# Designing a minibinder for bacterial holo-[acyl-carrier-protein] synthase

Target sequence: MIRGIGIDIISVEKVARALSRQARFRNRVFTPPEQALCEQRPSPATHYAGKFAAKEAFLKALGREERRGIGWRDIEVLNTPGGQPYYRISGPAGAALAEAGGKVLLSLSHSDGFAVAFCLIEK

Starting binder: DEDIDIYIFYLYEESEEGNEYYIIIIFFYDVDEPKWLFALVYVYDENGNLILEEELSGEDITN

Predicted starting complex, target first:
């Protein structure tokens, strides 16, 4: 049963600029494991954009009132050995997810200079 | 007359319980006012049944 969805579309170029021009963006938004996953890729900005879109999609799937106290790094977006993205949710975000339905699914895609994330919360 | 770019994304997700979701997202972009106008979202189950359909505003789909 679908309890919520969230979508975000973001420019890869905008994220690349943020990474280069905003000294704190990388560390305020992404955990060390997330950064390692992105930096090992030929185009790190594309993967940073996907993970950022996924964090935004998660917050949108929860709803506006549920965002309080949730930090960006509480919403980790990691990859399986096969490359599939998944959420690892901690802190206040974990409590919010449990109240919303308890199960969260993620799908990412990129094309034409954009990254798109689709987050589905189910019970 | 107006330049509207359309971007279509096909996405797939499977839950641990084996529920399959096929997602089509159609984004509408106004080239002349450089902004996302809205998106249409369609979610289908494995049998092809439409289980969710939503229209999301440009504000709902961007940062």
């Amino acid at each position: 049963m679908i309890r919520g969805i969230g979508i975000d579309i973001i420019s890869v170029e905008k994220v690349a600029r943020a990474l280069s021009r905003q000294a704190r963006f990388r560390n305020r938004v992404f955990t060390p494991p997330e950064q390692a996953l992105c930096e090992q890729r030929p185009s790190p900005a594309t993967h940073y954009a996907g993970k950022f879109a996924a964090k935004e999609a998660f917050l949108k799937a929860l709803g506006r009132e549920e965002r309080r106290g949730i930090g960006w790094r509480d919403i980790e977006v990691l990859n399986t050995p096969g490359g599939q993205p998944y959420y690892r949710i901690s802190g206040p975000a974990g409590a919010a997810l449990a109240e919303a339905g308890g199960k969260v699914l993620l799908s990412l895609s990129h094309s034409d200079g954009f990254a798109v994330a689709f987050c589905l919360i189910e019970k | 007359d107006e330049d509207i770019d359309i971007y279509i994304f096909y996405l797939y997700e499977e839950s641990e319980e084996g529920n399959e979701y096929y997602i089509i997202i159609i984004f509408f972009y106004d080239v002349d006012e450089p902004k996302w106008l809205f998106a249409l979202v369609y979610v289908y189950d494995e049998n092809g049944n439409l289980i969710l359909e939503e229209e999301l505003s440009g504000e709902d789909i961007t940062n």

Nothing here was tested in a lab: the structures and all effects on binding are a model's predictions.

## Strands 1 and 4 and the binder's loops

What does phenylalanine in place of Leu11 do? This leucine, on the binder's first strand, rests against the target's Ser107, Leu108 and Ser109.

Result: A predicted gain, making this the working design. The ring keeps those contacts and reaches the target's Phe118, probably covering more nonpolar surface.

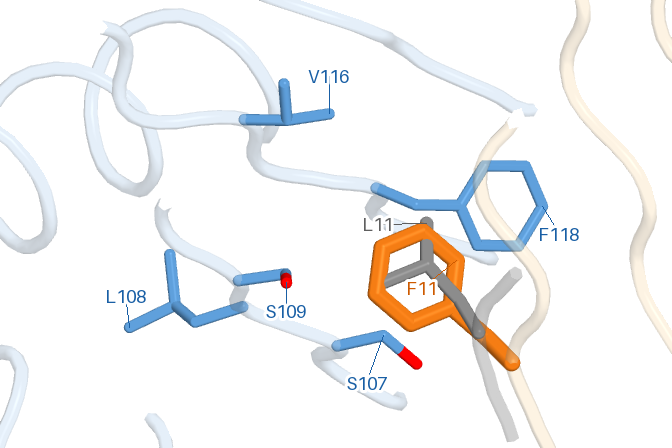
Phenylalanine in place of Leu11 near the target's Ser107, Leu108, Ser109, Val116 and Phe118, with the old side chain gray, the new one orange and target residues blue. The close-ups each come from a single predicted structure, whose polar contacts are dashed; the text follows the consensus of the predictions, so the two can differ.

How does alanine fare in place of Leu52? On the binder's fourth strand, Leu52 lies against the target's Ile2 and Ile5.

Result: It scores far below the working design and is dropped. Alanine hardly reaches either isoleucine, and seems too short to cover this hydrophobic patch.

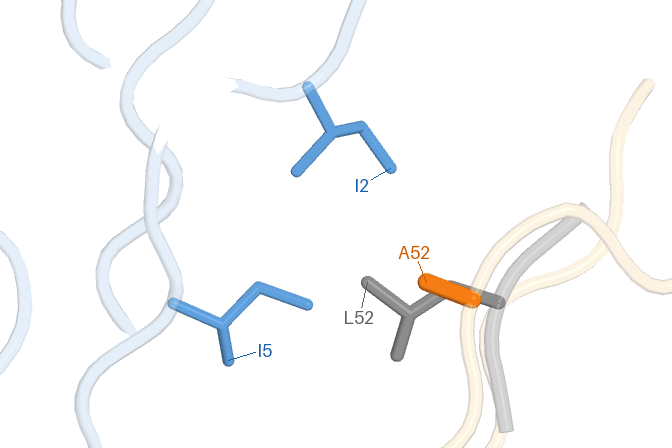
Alanine in place of Leu52, beside the target's Ile2 and Ile5.

What follows from aspartate in place of Glu17 and leucine in place of Ile61, both in binder loops? Glu17 forms a salt bridge with the target's Lys103. Ile61 touches the target's Ile7 and pairs backbones with its Ile9.

Result: A large predicted loss, so neither is kept. Asp17 retains the bridge but sits near the target's like-charged Glu122. Leu61 trades its hold on Ile7 and Ile9 for a backbone hydrogen bond to the target's Lys60. Either the repulsion or the lost pairing could be responsible.

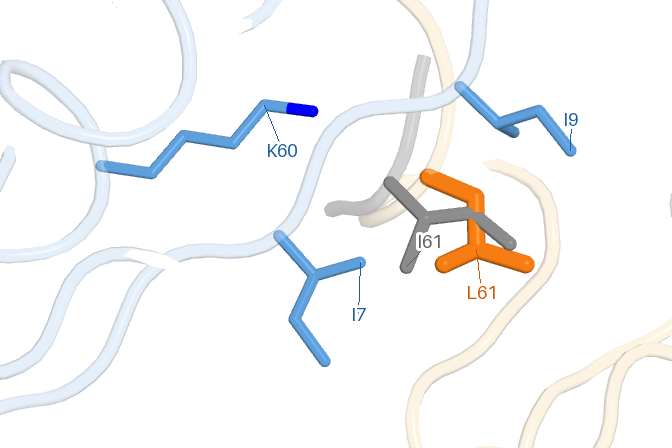
Leucine in place of Ile61, with the target's Ile7, Ile9 and Lys60.

What about glutamate in place of the binder's Leu52, the partner of the target's Ile2 and Ile5?

Result: This is computed to be strongly unfavorable, and leucine stays. Glutamate touches Ile5 but loses Ile2, and its charge probably suits these oily neighbors poorly.

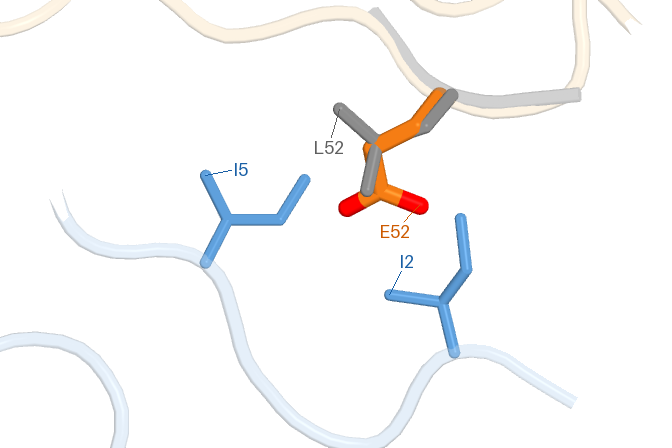
Glutamate in place of Leu52, beside the target's Ile2 and Ile5.

## Contacts across the target's strands

How does the binder respond to leucine in place of Glu13, aspartate in place of Glu17, arginine in place of Tyr29 and phenylalanine in place of Trp36? On the target, Glu13 hydrogen-bonds to Ser107, Glu17 pairs with Lys103, and Trp36 covers Ile9 and Phe114. Tyr29 has no lasting contact.

Result: The combination is expected to help and becomes the working design. Leu13 nestles against the target's Leu105, Leu106, Ser107, Phe118 and Leu120, while Arg29 reaches Phe114. Phe36 and Asp17 keep their predecessors' partners, with Asp17 again near Glu122. The added hydrophobic packing is a plausible cause, though no mutation is isolated.

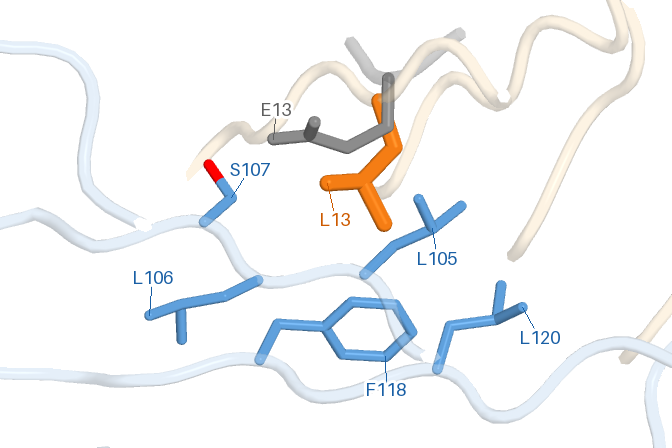
Leucine in place of Glu13, among the target's Leu105, Leu106, Ser107, Phe118 and Leu120.

What happens with phenylalanine in place of Tyr21, glutamine in place of Arg29, phenylalanine in place of Leu52 and serine in place of Asp60? Tyr21 lies on the target's Ile2, Leu105, Leu120 and Glu122, hydrogen-bonding to the last. Arg29 meets its Phe114, Leu52 its Ile2 and Ile5, and Asp60 its Lys60 through a backbone hydrogen bond.

Result: This design scores below the working design and is set aside. Phe21 keeps the packing but has no hydroxyl for Glu122, Gln29 only grazes Phe114, and Phe52 loses Ile2. Ser60 preserves the backbone bond. Several small losses may add up.

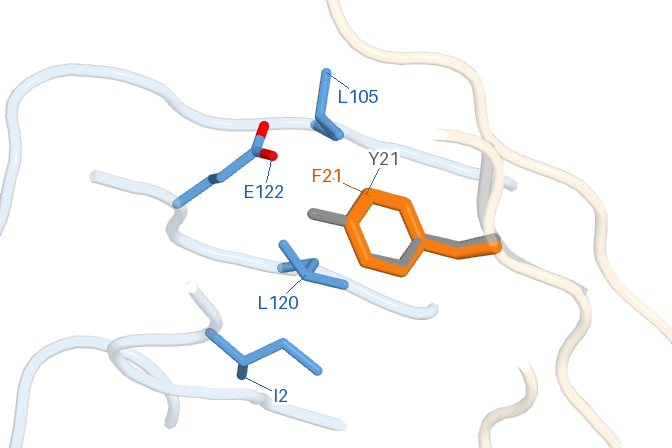
Phenylalanine in place of Tyr21, with the target's Ile2, Leu105, Leu120 and Glu122.

What is the effect of glutamate in place of Leu13, aspartate in place of Ser15, glutamate in place of Asp17 and serine in place of Asn63? Leu13 occupies the target's patch around Leu105 and Phe118. Ser15 touches its Leu105, Asp17 its Lys103, and Asn63 its Glu56.

Result: A predicted loss, leaving the working design unchanged. Glu13 contacts only the target's Ser107, Asp15 approaches the like charge of Glu122, and Glu17 keeps the salt bridge. Ser63 adds hydrogen bonds to the target's Asp8 and touches Ile10. Losing the leucine's packing may outweigh these additions.

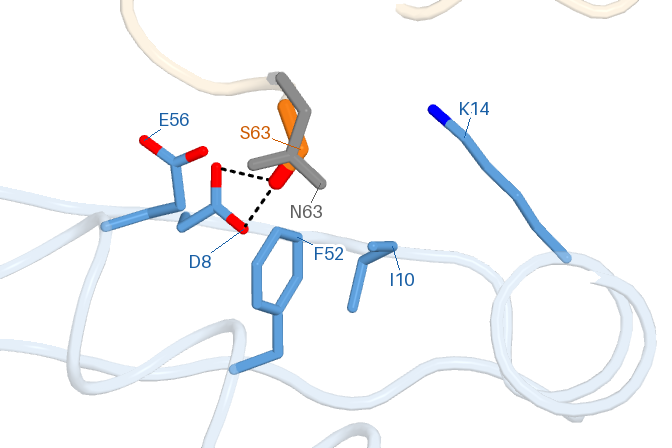
Serine in place of Asn63, near the target's Asp8, Ile10, Lys14, Phe52 and Glu56.

How do serine in place of Asp17 and valine in place of Phe36 perform? These binder loop residues hold the target's Lys103, and its Ile9 and Phe114, respectively.

Result: The pair is expected to hurt badly and is discarded. Ser17 cannot form the salt bridge, and the smaller Val36 reaches Ile9 but misses Phe114. Both losses could matter.

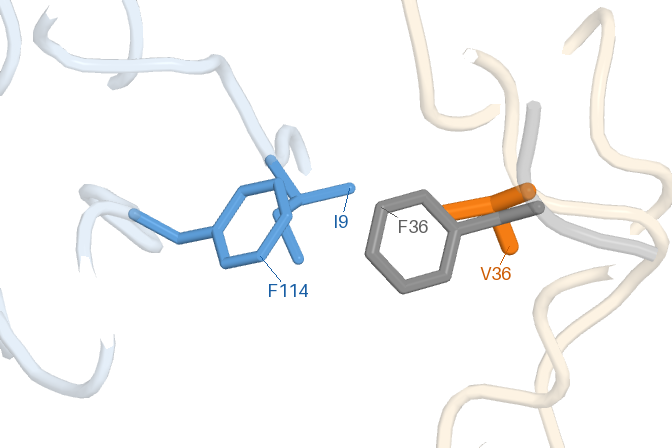
Valine in place of Phe36, with the target's Ile9 and Phe114.

## The aromatic face of strand 1

What comes of lysine in place of Phe9 and tyrosine in place of Phe11? Phe9 covers the target's Ser109, His110, Ser111 and Val116. Phe11 spans its Ser107 through Ser109, Val116 and Phe118.

Result: The design scores far below the working design, so both phenylalanines remain. Lys9 hydrogen-bonds to Ser111 and Tyr11 to Ser109, but both leave Val116, and Tyr11 also leaves Leu108. The polar bonds apparently cannot repay the lost packing.

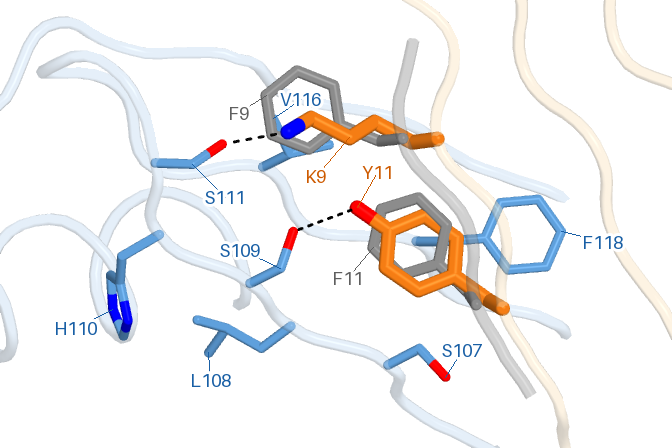
Lysine in place of Phe9 and tyrosine in place of Phe11, with the target's Ser107 through Ser111, Val116 and Phe118.

What does glutamate in place of Tyr7 do? The binder's tyrosine leans on the target's Asp112 and Phe114.

Result: It is computed to be unfavorable and is not adopted. The ring's contacts disappear and a negative charge lands near Asp112, which probably repels it.

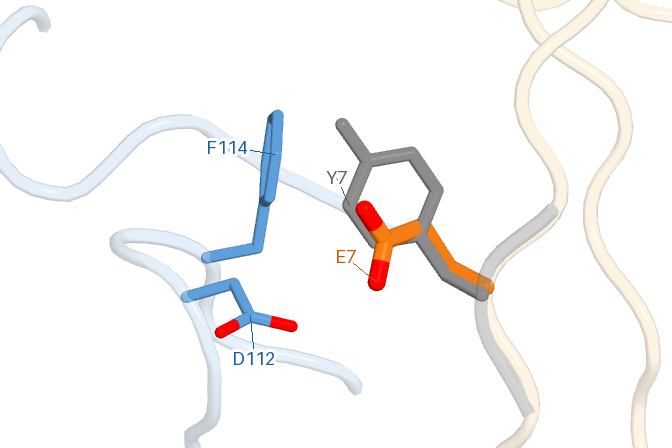
Glutamate in place of Tyr7, near the target's Asp112 and Phe114.

How do leucine in place of Phe9 and methionine in place of Leu13 compare? Phe9 lies on the target's Ser109 through Ser111 and Val116, and Leu13 on its patch around Leu105 and Phe118.

Result: The prediction is essentially level, and the working design stands. Met13 keeps all the leucine's partners, whereas Leu9 keeps only Val116. Staying hydrophobic may be enough here, although new binder contacts with the target's Ile2 and Ile5 could mask a cost.

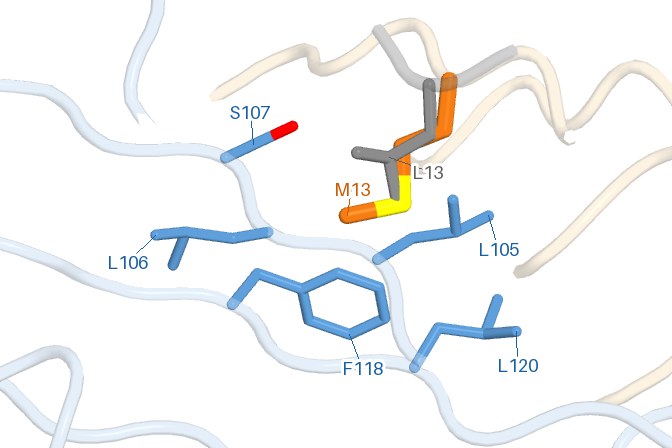
Methionine in place of Leu13, among the target's Leu105, Leu106, Ser107, Phe118 and Leu120.

## The binder's sheet and tail

What happens with lysine in place of Phe27 and isoleucine in place of Leu52? Phe27, on the binder's second strand, covers the target's Ile7, Ile9 and Val116. Leu52 covers its Ile2 and Ile5.

Result: A large predicted loss, and neither is retained. The complex cannot be modelled reliably, so the new contacts are unknown. A charge facing nonpolar residues is the likelier cause, but isoleucine may contribute.

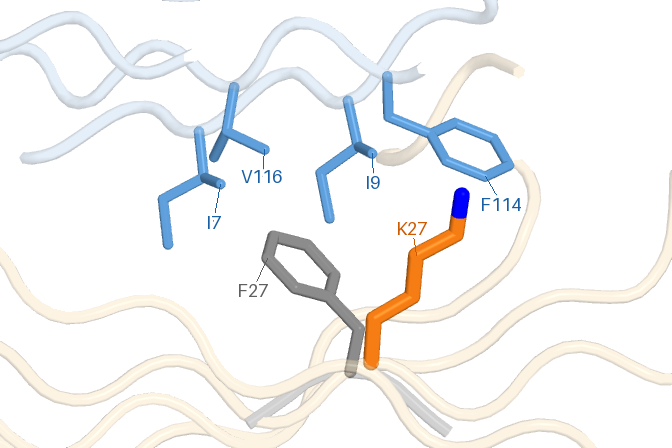
Lysine in place of Phe27, with the target's Ile7, Ile9, Phe114 and Val116.

What do aspartate in place of Ser15 and serine in place of Asn63 do on their own? Ser15 touches the target's Leu105, and Asn63, at the binder's tip, its Glu56.

Result: The pair scores above the working design and replaces it. Ser63 keeps Glu56 and hydrogen-bonds to the target's Asp8. Asp15 touches Leu105 and Glu122 despite the latter's like charge, and the binder's Glu16 gains a salt bridge to Lys103. The new polar links may explain the gain. This also suggests that the earlier loss with this pair involved the glutamates at binder positions 13 and 17.

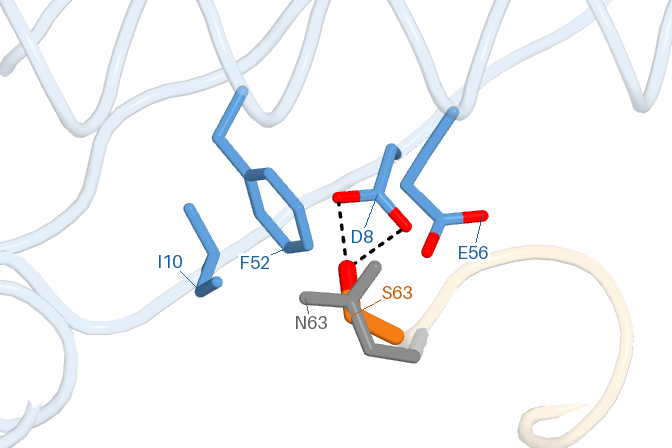
Serine in place of Asn63, near the target's Asp8, Ile10, Phe52 and Glu56.

How does asparagine fare in place of the binder's Phe11, which spans the target's Ser107 through Ser109, Val116 and Phe118?

Result: It is expected to hurt severely, and phenylalanine stays. Asn11 hydrogen-bonds to Ser107 but abandons the other partners, while the binder's Leu13 loses the target's Leu106 and Leu120. A small polar side chain probably leaves this surface poorly filled.

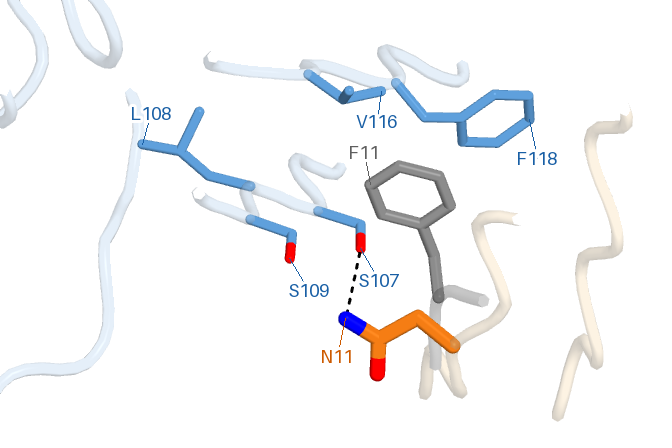
Asparagine in place of Phe11, with the target's Ser107, Leu108, Ser109, Val116 and Phe118.

What follows from methionine in place of Ile25, leucine in place of Phe27, methionine in place of Val43 and aspartate in place of Glu59? On the target, Ile25 meets Ile7 and Phe118, and Phe27 meets Ile7, Ile9 and Val116. Val43 only brushes Ile2 and Phe118, as Glu59 does Lys60.

Result: The set is computed to be unfavorable and is dropped. Met25 exchanges Phe118 for Val116, Met43 reaches Phe118 and Leu120, and Asp59 makes no stable contact. Leu27 merely skims Ile9, so losing the ring may be the main cost, though it is not tested alone.

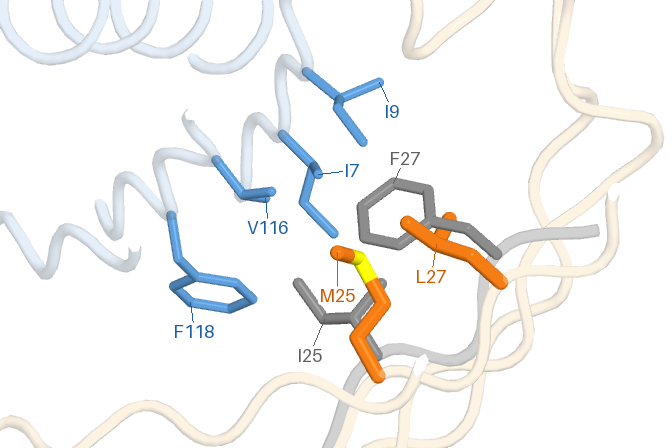
Methionine in place of Ile25 and leucine in place of Phe27, with the target's Ile7, Ile9, Val116 and Phe118.

What about threonine in place of Tyr12 and tyrosine in place of Val41? Tyr12 scarcely contacts the target's Ser107, and Val41, on the binder's third strand, touches its Ile7.

Result: A predicted loss, so the working design holds. Thr12 makes a backbone hydrogen bond to Ser107 and Tyr41 adds the target's Ile5. However, the binder's Tyr21, Ile25 and Ile61 lose the target's Ile2, Phe118 and Ile7, respectively. The bulkier ring may disturb neighboring packing.

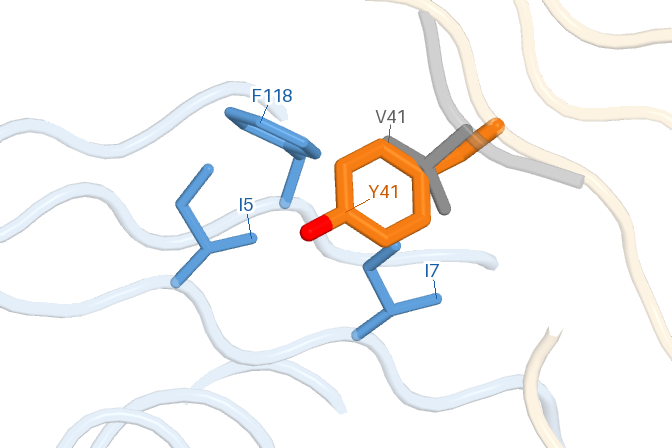
Tyrosine in place of Val41, with the target's Ile5, Ile7 and Phe118.

What is the effect of histidine in place of Phe11, tyrosine in place of Leu13, glycine in place of Glu14 and threonine in place of Ile23? Phe11, Leu13 and Ile23 all press on the target's Phe118, while Glu14 grazes its Leu105.

Result: This scores far below the working design and is not kept. No dependable binding arrangement emerges, so contacts cannot explain the loss. More polar side chains around Phe118 and a flexible glycine in a strand are both plausible causes.

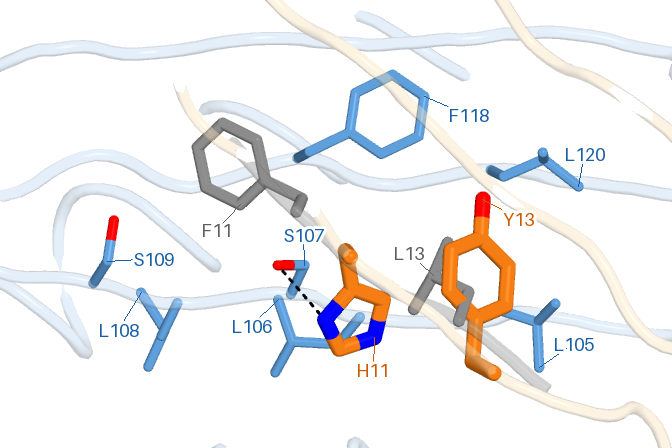
Histidine in place of Phe11 and tyrosine in place of Leu13, with the target's Leu105 through Ser109, Phe118 and Leu120.

## What this target wants from a binder

The best design carries Phe11, Leu13, Asp15, Asp17, Arg29, Phe36 and Ser63. It scores far above the start, and its interface is predicted with confidence.

Best binder: DEDIDIYIFYFYLEDEDGNEYYIIIIFFRDVDEPKFLFALVYVYDENGNLILEEELSGEDITS

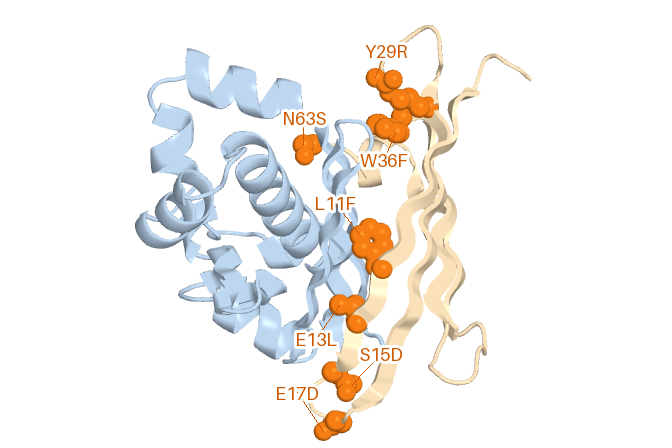
The whole complex, with the target pale blue, the binder pale orange and side chains that differ from the start as orange spheres.

The predictions favor a hydrophobic binder face laid across the target's strands. Mutations made singly give the clearest evidence: phenylalanine at binder position 11 for the target's Phe118 and its neighbors, leucine at 52 for Ile2 and Ile5, and tyrosine at 7 for Asp112 and Phe114.

Grouped mutations suggest leucine or methionine at binder position 13, a nonpolar side chain at 9, and aromatic rings at 27 and 36 over the target's Ile9. Around the rim, they favor acidic binder residues near the target's Lys103, Tyr21 bonded to its Glu122, and a tail whose Ile61 pairs with its Ile9 and whose Ser63 bonds to its Asp8.

The predictions argue against shrinking the hydrophobic anchors, giving them a charge, or placing an acid beside the target's Asp112. Above all, they disfavor trading broad nonpolar packing for a hydrogen bond to one of the target's serines.